An aromatic ring, a phenylalanine carried on a helix, lies amid the charged side chains of this site on bacterial holo-[acyl-carrier-protein] synthase. The binder is a nanobody, and both chains are numbered sequentially, without an antibody numbering scheme. All structures here are computed, and every statement about binding is a prediction drawn from a modelled interface, not a measurement.

Target sequence: MMELGVDLVEIGRIRELARRNPRFLRRIFSASEIAYCRAKKDPWPHFAVRFAAKEAVYKALGKAEVPLTAISVARDAKGRPSIRVAGRCVAKLKLSLSHGRDHAVAFAIRL

Starting nanobody: DVQLQASGGGSVQAGGSLRLSCVASQNVSNFIMEGWYRQVPGSQRERVALIVDELIKYAGSVEGRFTISRDNAKNSIYLQMNNLKPEDSAVYYCRAYSDNDYWGQGTQVTVSS

A model of the two together, with the target as the first chain:
């Protein structure tokens, strides 16, 4: 059965939370996600879209027990987004990410 | 080790309100996330509300009716449930996650039509 998840996140909200609480990023992102985002000229759309991705994947998985910190976004050899859950790559999950000026969106499909 | 105690469940008529409380046994300032989950017999447990720092998410079915809040001075997490519907009947569990994953033992909410 195919399952869907979608989430929309305000980029400015993520930036504001991280600025006000330095532990915010460590609370929800992996070290590799933080390193990836911080390497960007503007890291905040990349953090925001990864938060949206964690939520989208969570909804598509339908497993309440999975904490958001166990879901991480990586890149495959072709640079496309891929998903790890508890450190394992989940090939059945497909992920698409996009952001504009103010919002980031993620779609997850569990095949 | 942290223990979570959930309370505030009960029986109420549709349209009524209940307030759930979840008290942590120790002052734990490093919770990564806190939330409320519910389970109907025979179904998977579902997330009702999540709080990560000041960022709050609700299940679509409860948005606008339920409010999660946190009182760090009392080591407590609350769920205010308004305009309750029979579909909201379930066992409600609080959850806190830090280095470990902690679950309360649950509190029953029953909404009669």
């Amino acid at each position: 059965m195919m399952e869907l998840g979608v989430d929309l996140v305000e980029i400015g909200r993520i930036r504001e939370l991280a600025r006000r609480n330095p532990r915010f990023l460590r609370r929800i992102f992996s070290a590799s996600e933080i390193a990836y985002c911080r390497a960007k000229k503007d890291p905040w759309p990349h953090f925001a879209v990864r938060f949206a991705a964690k939520e989208a994947v969570y909804k598509a998985l339908g497993k309440a027990e999975v904490p958001l910190t166990a879901i991480s976004v990586a890149r495959d050899a072709k640079g496309r987004p891929s998903i790890r859950v508890a450190g394992r790559c989940v090939a059945k999950l497909k992920l698409s990410l996009s952001h504009g000026r103010d919002h980031a969106v993620a779609f997850a499909i569990r095949l | 080790d942290v223990q979570l105690q959930a309370s505030g469940g009960g029986s109420v008529q549709a349209g009524g309100s209940l307030r759930l409380s979840c008290v942590a046994s120790q002052n734990v300032s490093n919770f990564i996330m806190e939330g409320w989950y519910r389970q109907v017999p025979g179904s998977q447990r579902e997330r009702v509300a999540l709080i990560v720092d000041e960022l709050i998410k609700y299940a679509g079915s409860v948005e606008g009716r339920f409010t999660i809040s946190r009182d760090n001075a009392k080591n407590s997490i609350y769920l205010q449930m308004n305009n309750l519907k029979p579909e909201d009947s379930a066992v409600y569990y609080c959850r806190a996650y830090s280095d470990n994953d902690y679950w309360g033992q649950g509190t029953q909410v029953t909404v009669s039509s």

That ring is target Phe51. The site's helices also present nonpolar Leu17, Phe24 and Ile28, basic Arg13, Arg20, Arg23 and Arg27, and acidic Glu55. A strand supplies Asp7, and a loop runs from Lys63 to Pro67. Replacements are made in the nanobody, and each variant is compared with the baseline, the best design so far.

The first variant changes serine 29 to valine in CDR1 and valine 52 to aspartate in CDR2, and the modelled interaction gets much weaker. No reliable pose emerges. Binder Ser29 only grazes target Arg23 and Arg27, while Val52 lies lightly against target Phe24 and Ile28. A carboxylate would plausibly suit those nonpolar neighbours poorly, but the replacements are not tested separately.

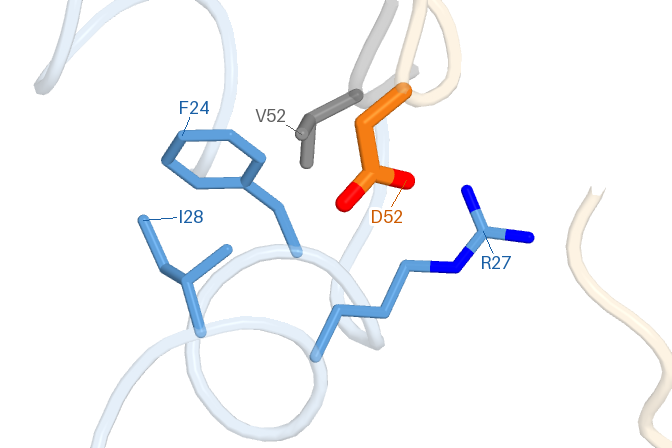
Valine 52 to aspartate, overlaid on the earlier pose near target Phe24, Arg27 and Ile28, with the old side chain gray, the new one orange and target residues blue. In every panel, a dashed line is a polar contact in that particular model; the description keeps to bonds found in a majority of the models.

With aspartate 53 to glutamate in CDR2 and tyrosine 97 to phenylalanine in CDR3, the modelled interaction is essentially unchanged. Binder Asp53 rests against target Asn21; the longer glutamate hydrogen-bonds to it and reaches Phe24. The ring at 97 trades target Pro67 for Thr69. Both replacements conserve much of the original chemistry, and neither is kept.

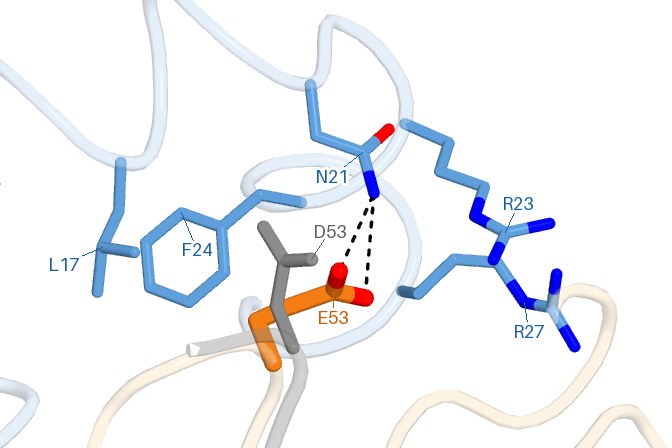
Aspartate 53 to glutamate, with target Asn21, Phe24 and Arg27.

Changing glutamate 54 to tryptophan in CDR2 makes the modelled interaction far weaker. Binder Glu54 forms a salt bridge with target Arg20 and a backbone hydrogen bond with Arg13, whereas the variant has no dependable pose. The indole cannot supply the negative charge, and its bulk may add to the cost.

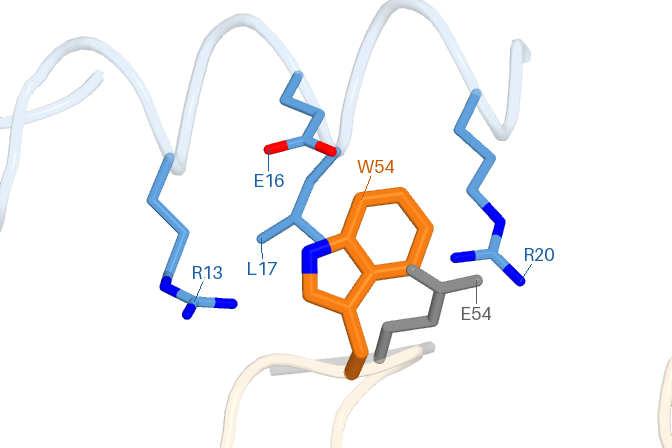
Glutamate 54 to tryptophan, with target Arg13, Leu17 and Arg20.

Next door, leucine 55 to proline greatly weakens the modelled interaction. The leucine packs against target Leu17 and Phe51. Proline has less reach and restricts the backbone, and either effect could explain why the complex can no longer be placed with confidence.

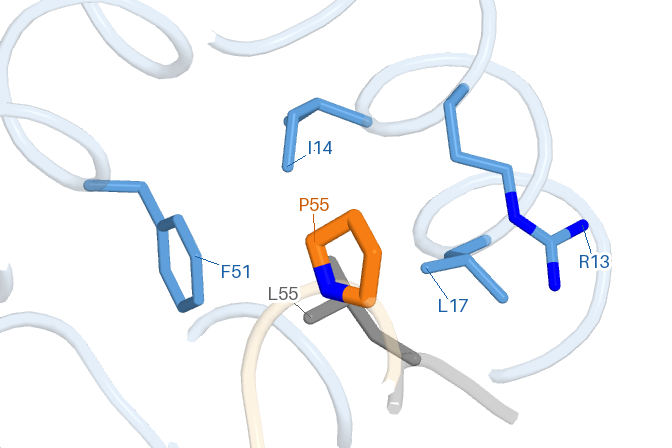
Leucine 55 to proline, overlaid on the earlier pose beside target Ile14, Leu17 and Phe51.

Leucine 50 to aspartate and aspartate 53 to proline, both in CDR2, give a much weaker modelled interaction. Binder Leu50 brushes target Glu55 and Leu68, and Asp53 meets target Asn21; the variant's pose is uncertain. An acid near target Glu55 could be repelled, and proline could distort the loop, but the pair leaves the cause open.

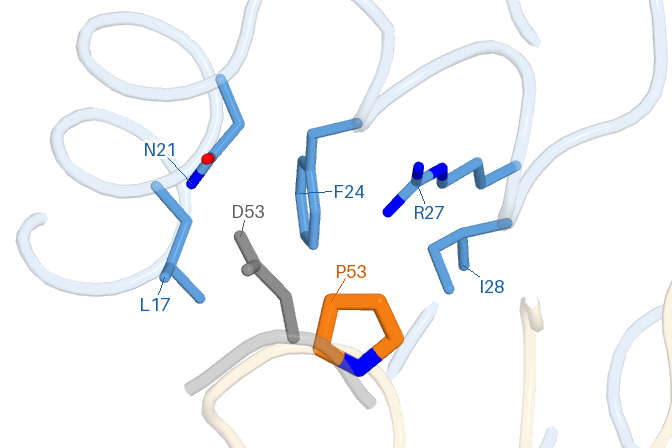
Aspartate 53 to proline, with target Asn21, Phe24 and Arg27.

The modelled interaction becomes far weaker with leucine 55 to glutamate. Again no trustworthy pose remains. Glutamate has the length to approach target Leu17 and Phe51, but would bring a charge against their hydrocarbon surfaces. Together with the proline result, this suggests that the position needs both nonpolar character and a suitable shape.

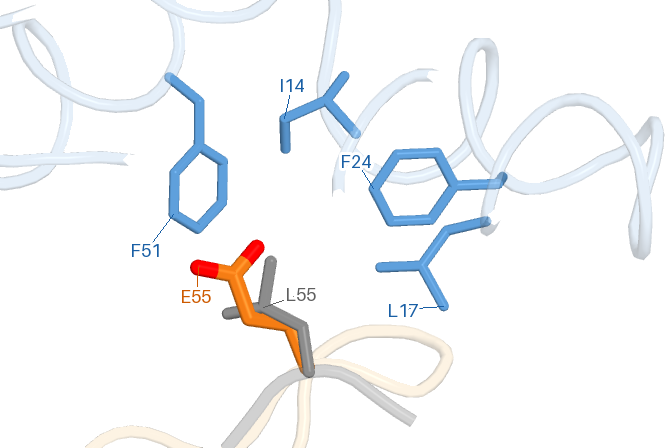
Leucine 55 to glutamate, overlaid on the earlier pose among target Leu17, Phe24 and Phe51.

In CDR1, phenylalanine 31 to isoleucine leaves the modelled interaction about level. Binder Phe31 hydrogen-bonds to target Arg27 through backbone, while the isoleucine keeps no steady contact. Elsewhere, binder Leu50 settles on target Leu68 and binder Asp53 on target Phe24. The ring at 31 appears dispensable, and the starting design remains the baseline.

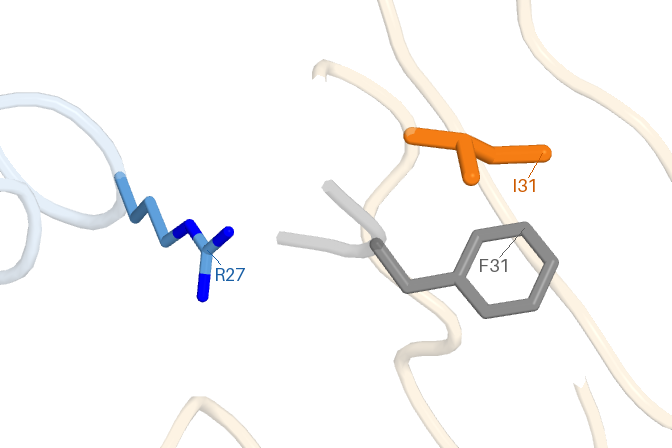
Phenylalanine 31 to isoleucine, with target Arg27.

The neighbouring replacement, isoleucine 32 to phenylalanine, makes the modelled interaction stronger. Both side chains pack against target Arg27, but a flat ring offers an arginine a broader face and the possibility of a cation–π attraction. Binder Leu50 and Asp53 gain the same packing as in the previous variant, where it brought no net benefit, so the ring is the likelier explanation. This variant becomes the baseline.

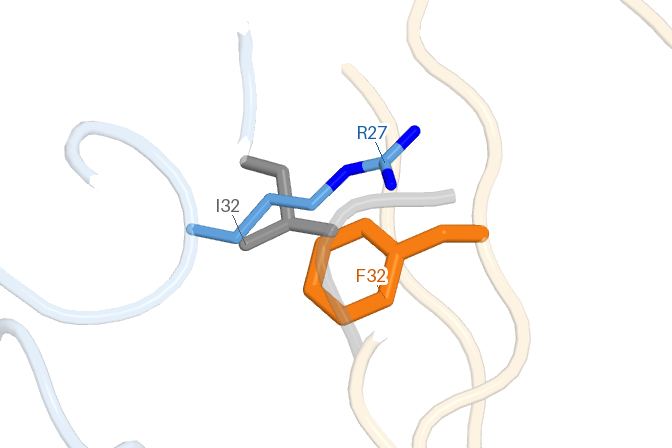
Isoleucine 32 to phenylalanine beside target Arg27, with the old binder overlaid on the new pose.

When asparagine 30 to serine in CDR1 accompanies glutamate 54 to serine, the modelled interaction weakens. Ser30 gains a backbone hydrogen bond with target Arg23, which Asn30 only skims in this baseline. Ser54, however, has little contact with target Arg13 or Arg20. The pose shifts, and binder Asp53 takes over the salt bridge to Arg20 while losing its hydrogen bond to target Asn21.

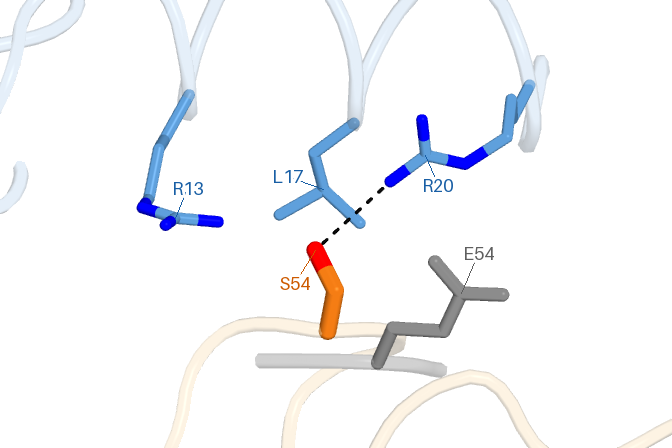
Glutamate 54 to serine, with target Arg13, Leu17 and Arg20.

On its own, glutamate 54 to serine also gives a weaker modelled interaction. The short, neutral side chain gives up the salt bridge to target Arg20, and the backbone bond with Arg13 disappears. Binder Leu50 and Val52 lose packing on target Leu68 and Arg27, respectively. Since both a small and a large neutral residue fare poorly here, the charge probably matters.

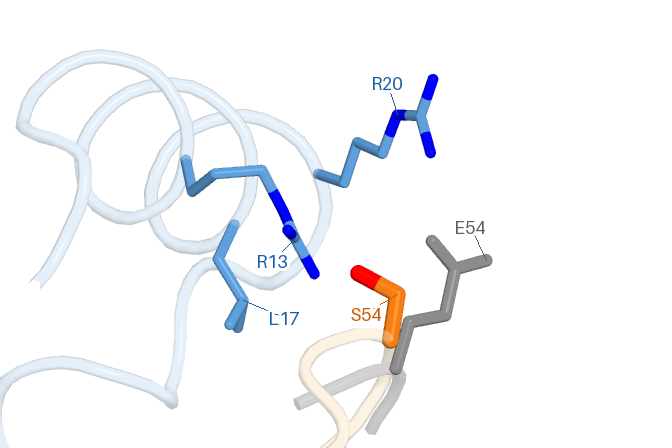
Glutamate 54 to serine as a single replacement, near target Arg13, Leu17 and Arg20.

Asparagine 30 to serine alone makes no appreciable difference to the modelled interaction. A marginal contact with target Arg23 vanishes, and binder Ser29 picks up a backbone hydrogen bond with that arginine. The loss in the double serine variant therefore seems to come from position 54. The baseline keeps Asn30.

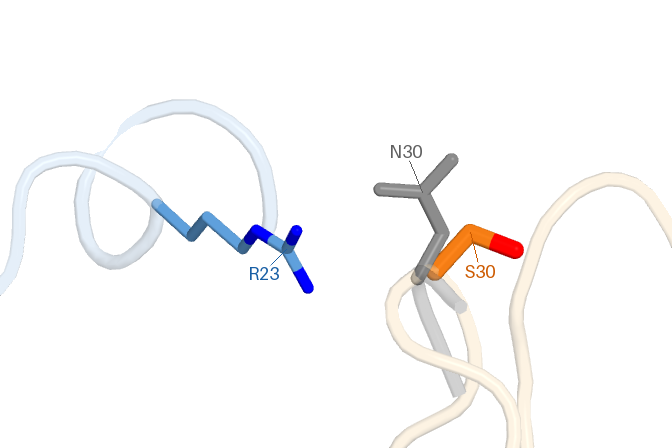
Asparagine 30 to serine, with target Arg23.

After tyrosine 97 to asparagine, the modelled interaction holds steady. The tyrosine lies against target Pro67, which the smaller amide hardly reaches. Aromatic rings often pair well with proline, but this pairing seems to contribute little. Tyr97 stays in the baseline.

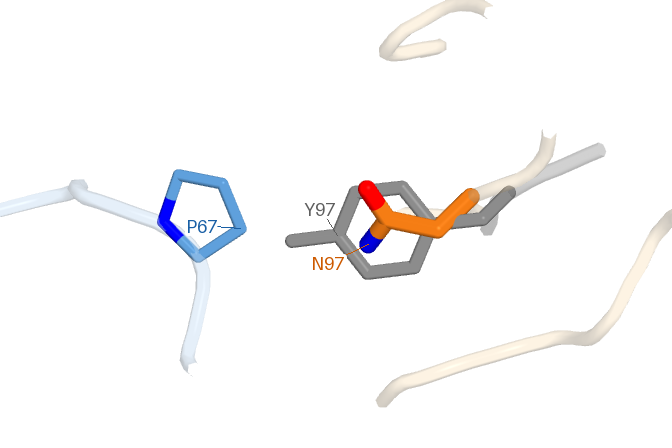
Tyrosine 97 to asparagine, with target Pro67.

Combining asparagine 30 to serine with phenylalanine 32 to isoleucine leaves the modelled interaction much weaker. Ser30 just brushes target Arg27, and Ile32 packs on Arg27 and Ile28. Yet binder Val52 loses its packing on Arg27, and Asp53 its salt bridge to it. Because Ser30 alone is tolerated, removal of the ring is the likely cause, although the contacts do not fully explain so large a drop.

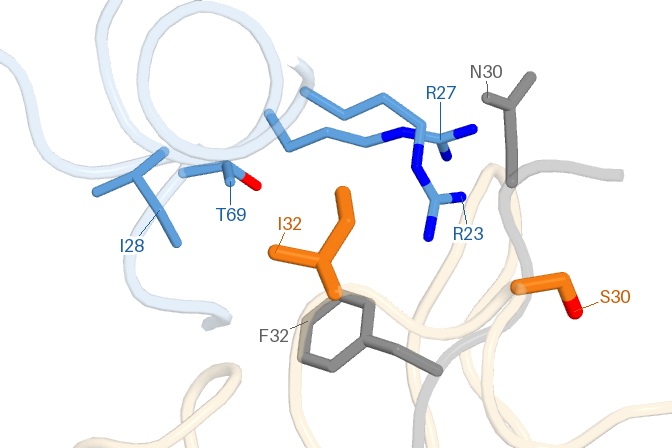
Phenylalanine 32 to isoleucine and asparagine 30 to serine near target Arg23, Arg27 and Ile28, with the old binder overlaid on the new pose.

Phenylalanine 32 to tryptophan with leucine 55 to serine sharply weakens the modelled interaction. No convincing pose is found. Serine is too small and polar to reproduce the leucine's packing on target Leu17, Phe24 and Phe51, consistent with the earlier losses at 55. Whether a larger ring at 32 suits target Arg27 remains unknown.

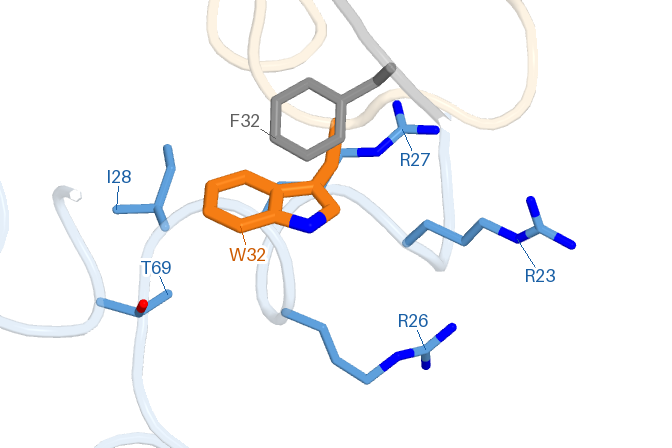
Phenylalanine 32 to tryptophan, overlaid on the earlier pose near target Arg23, Arg27 and Ile28.

A weaker modelled interaction follows serine 29 to valine together with aspartate 53 to serine. Position 29 loses only a glancing contact with target Arg23. Ser53 still meets target Phe24, but lacks the aspartate's hydrogen bond to Asn21 and salt bridge to Arg27. Those polar losses offer a reasonable explanation, though a cost from the valine cannot be excluded.

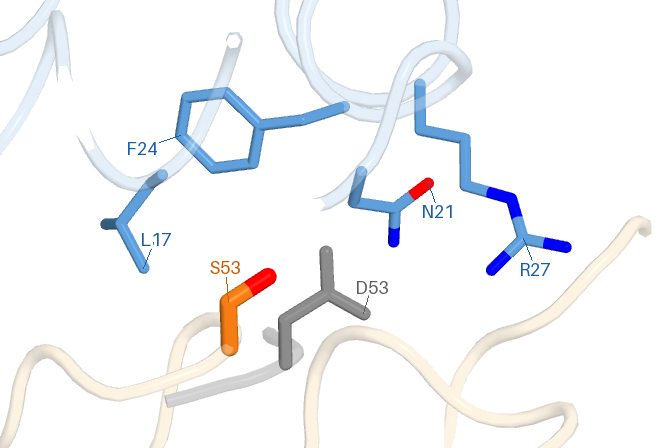
Aspartate 53 to serine, with target Asn21, Phe24 and Arg27.

With lysine 57 to tyrosine in CDR2 and tyrosine 97 to methionine, the modelled interaction gets weaker. Binder Lys57 forms a salt bridge with target Asp7 and packs on Phe51 and Glu55; tyrosine offers Asp7 a neutral hydrogen bond instead. The pose shifts, and Met97 lies against target Arg27 rather than Pro67. Since position 97 tolerates other replacements, the lost positive charge is the more likely cause, though it is not isolated.

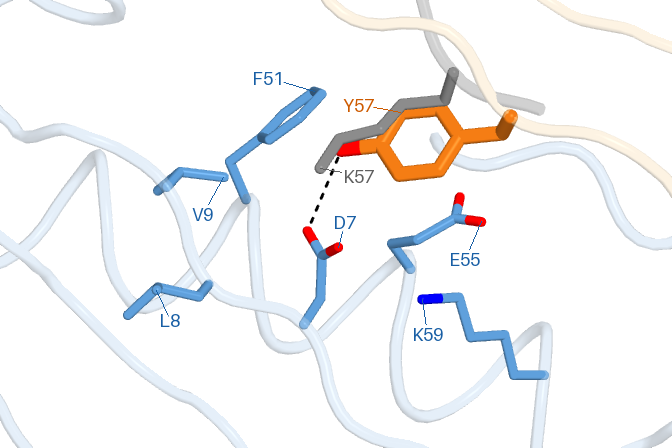
Lysine 57 to tyrosine, with target Asp7, Phe51 and Glu55.

Leucine 55 to glycine, paired with arginine 95 to aspartate in CDR3, makes the modelled interaction far weaker. The variant has no credible pose. Glycine removes the side chain that meets target Leu17, Phe24 and Phe51. Aspartate replaces an arginine that hydrogen-bonds to the backbone of target Glu65, and puts like charges near each other. Either change could be costly.

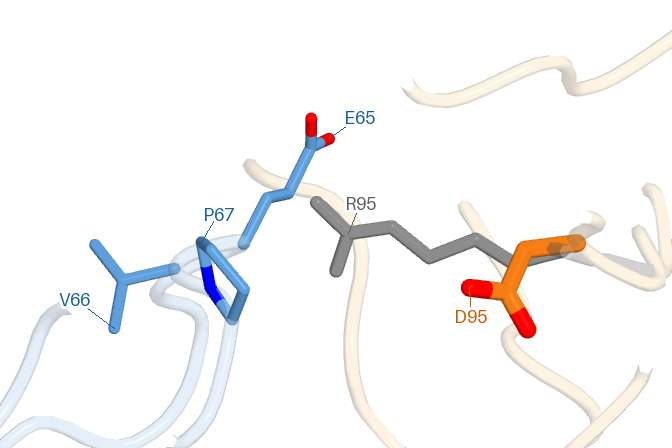
Arginine 95 to aspartate, overlaid on the earlier pose near target Glu65, Val66 and Pro67.

Lysine 57 to arginine, with serine 98 to glycine in CDR3, makes the modelled interaction stronger. Arginine preserves the salt bridge to target Asp7 and the packing on Phe51 and Glu55, while its broad guanidinium adds packing on Asp7 and a hydrogen bond to the backbone of target Leu8. Binder Leu50 gains contact with target Phe51, and Leu55 releases target Leu17. Neither residue at 98 steadily touches the target, so the contacts point to arginine, but glycine may help through loop conformation. Both replacements are carried forward.

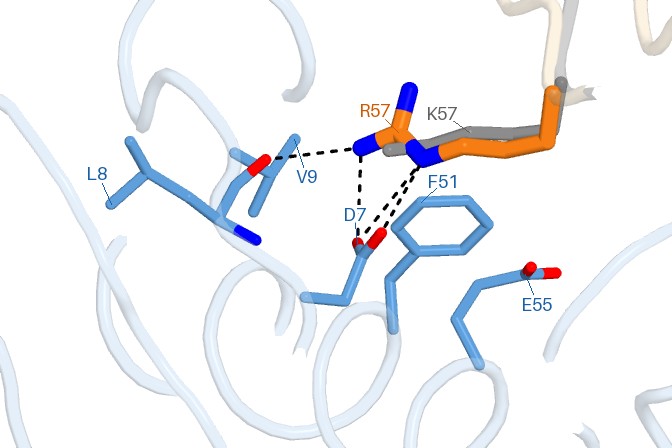
Lysine 57 to arginine, with target Asp7, Leu8, Phe51 and Glu55.

This variant is the best overall, carrying Phe32, Arg57 and Gly98. Its modelled interaction is much stronger than that of the starting design, and its interface is predicted with confidence.

Final nanobody: DVQLQASGGGSVQAGGSLRLSCVASQNVSNFFMEGWYRQVPGSQRERVALIVDELIRYAGSVEGRFTISRDNAKNSIYLQMNNLKPEDSAVYYCRAYGDNDYWGQGTQVTVSS

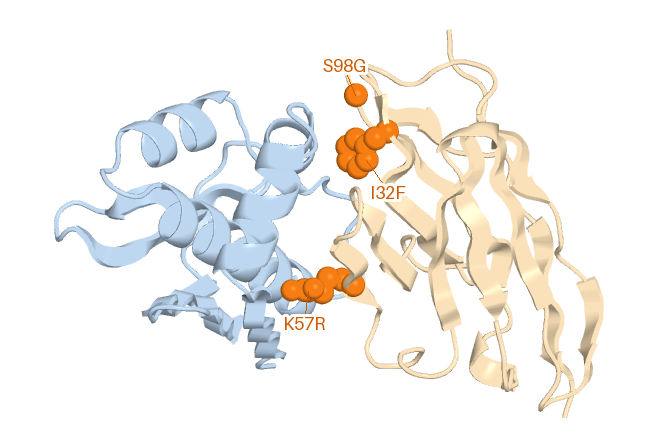
The whole final complex, with the target pale blue, the binder pale orange and side chains that differ from the start as orange spheres.

The predictions favor a CDR2 that matches the target's alternating nonpolar and charged surfaces. Binder position 55 is best left as leucine, against target Phe24 and Phe51, with nonpolar Leu50 and Val52 packing nearby. Position 54 calls for glutamate facing target Arg13 and Arg20, and position 53 appears to suit an acid near target Asn21 and Arg27. Position 57 seems to want a positive charge toward target Asp7, with arginine present in the best design. In CDR1, phenylalanine at 32 is preferred over isoleucine against target Arg27.

The model also places binder Arg95 at the backbone of target Glu65, and framework Arg47 against target Glu55 and Tyr58, though neither is tested alone. Binder positions 30, 31 and 97 tolerate the single replacements tried. The predictions argue most clearly against proline or a charge at 55 and against removing the acid at 54. On the less direct evidence of paired replacements, they also discourage small residues at 55, acids at 50, 52 or 95, and neutral residues at 53 or 57.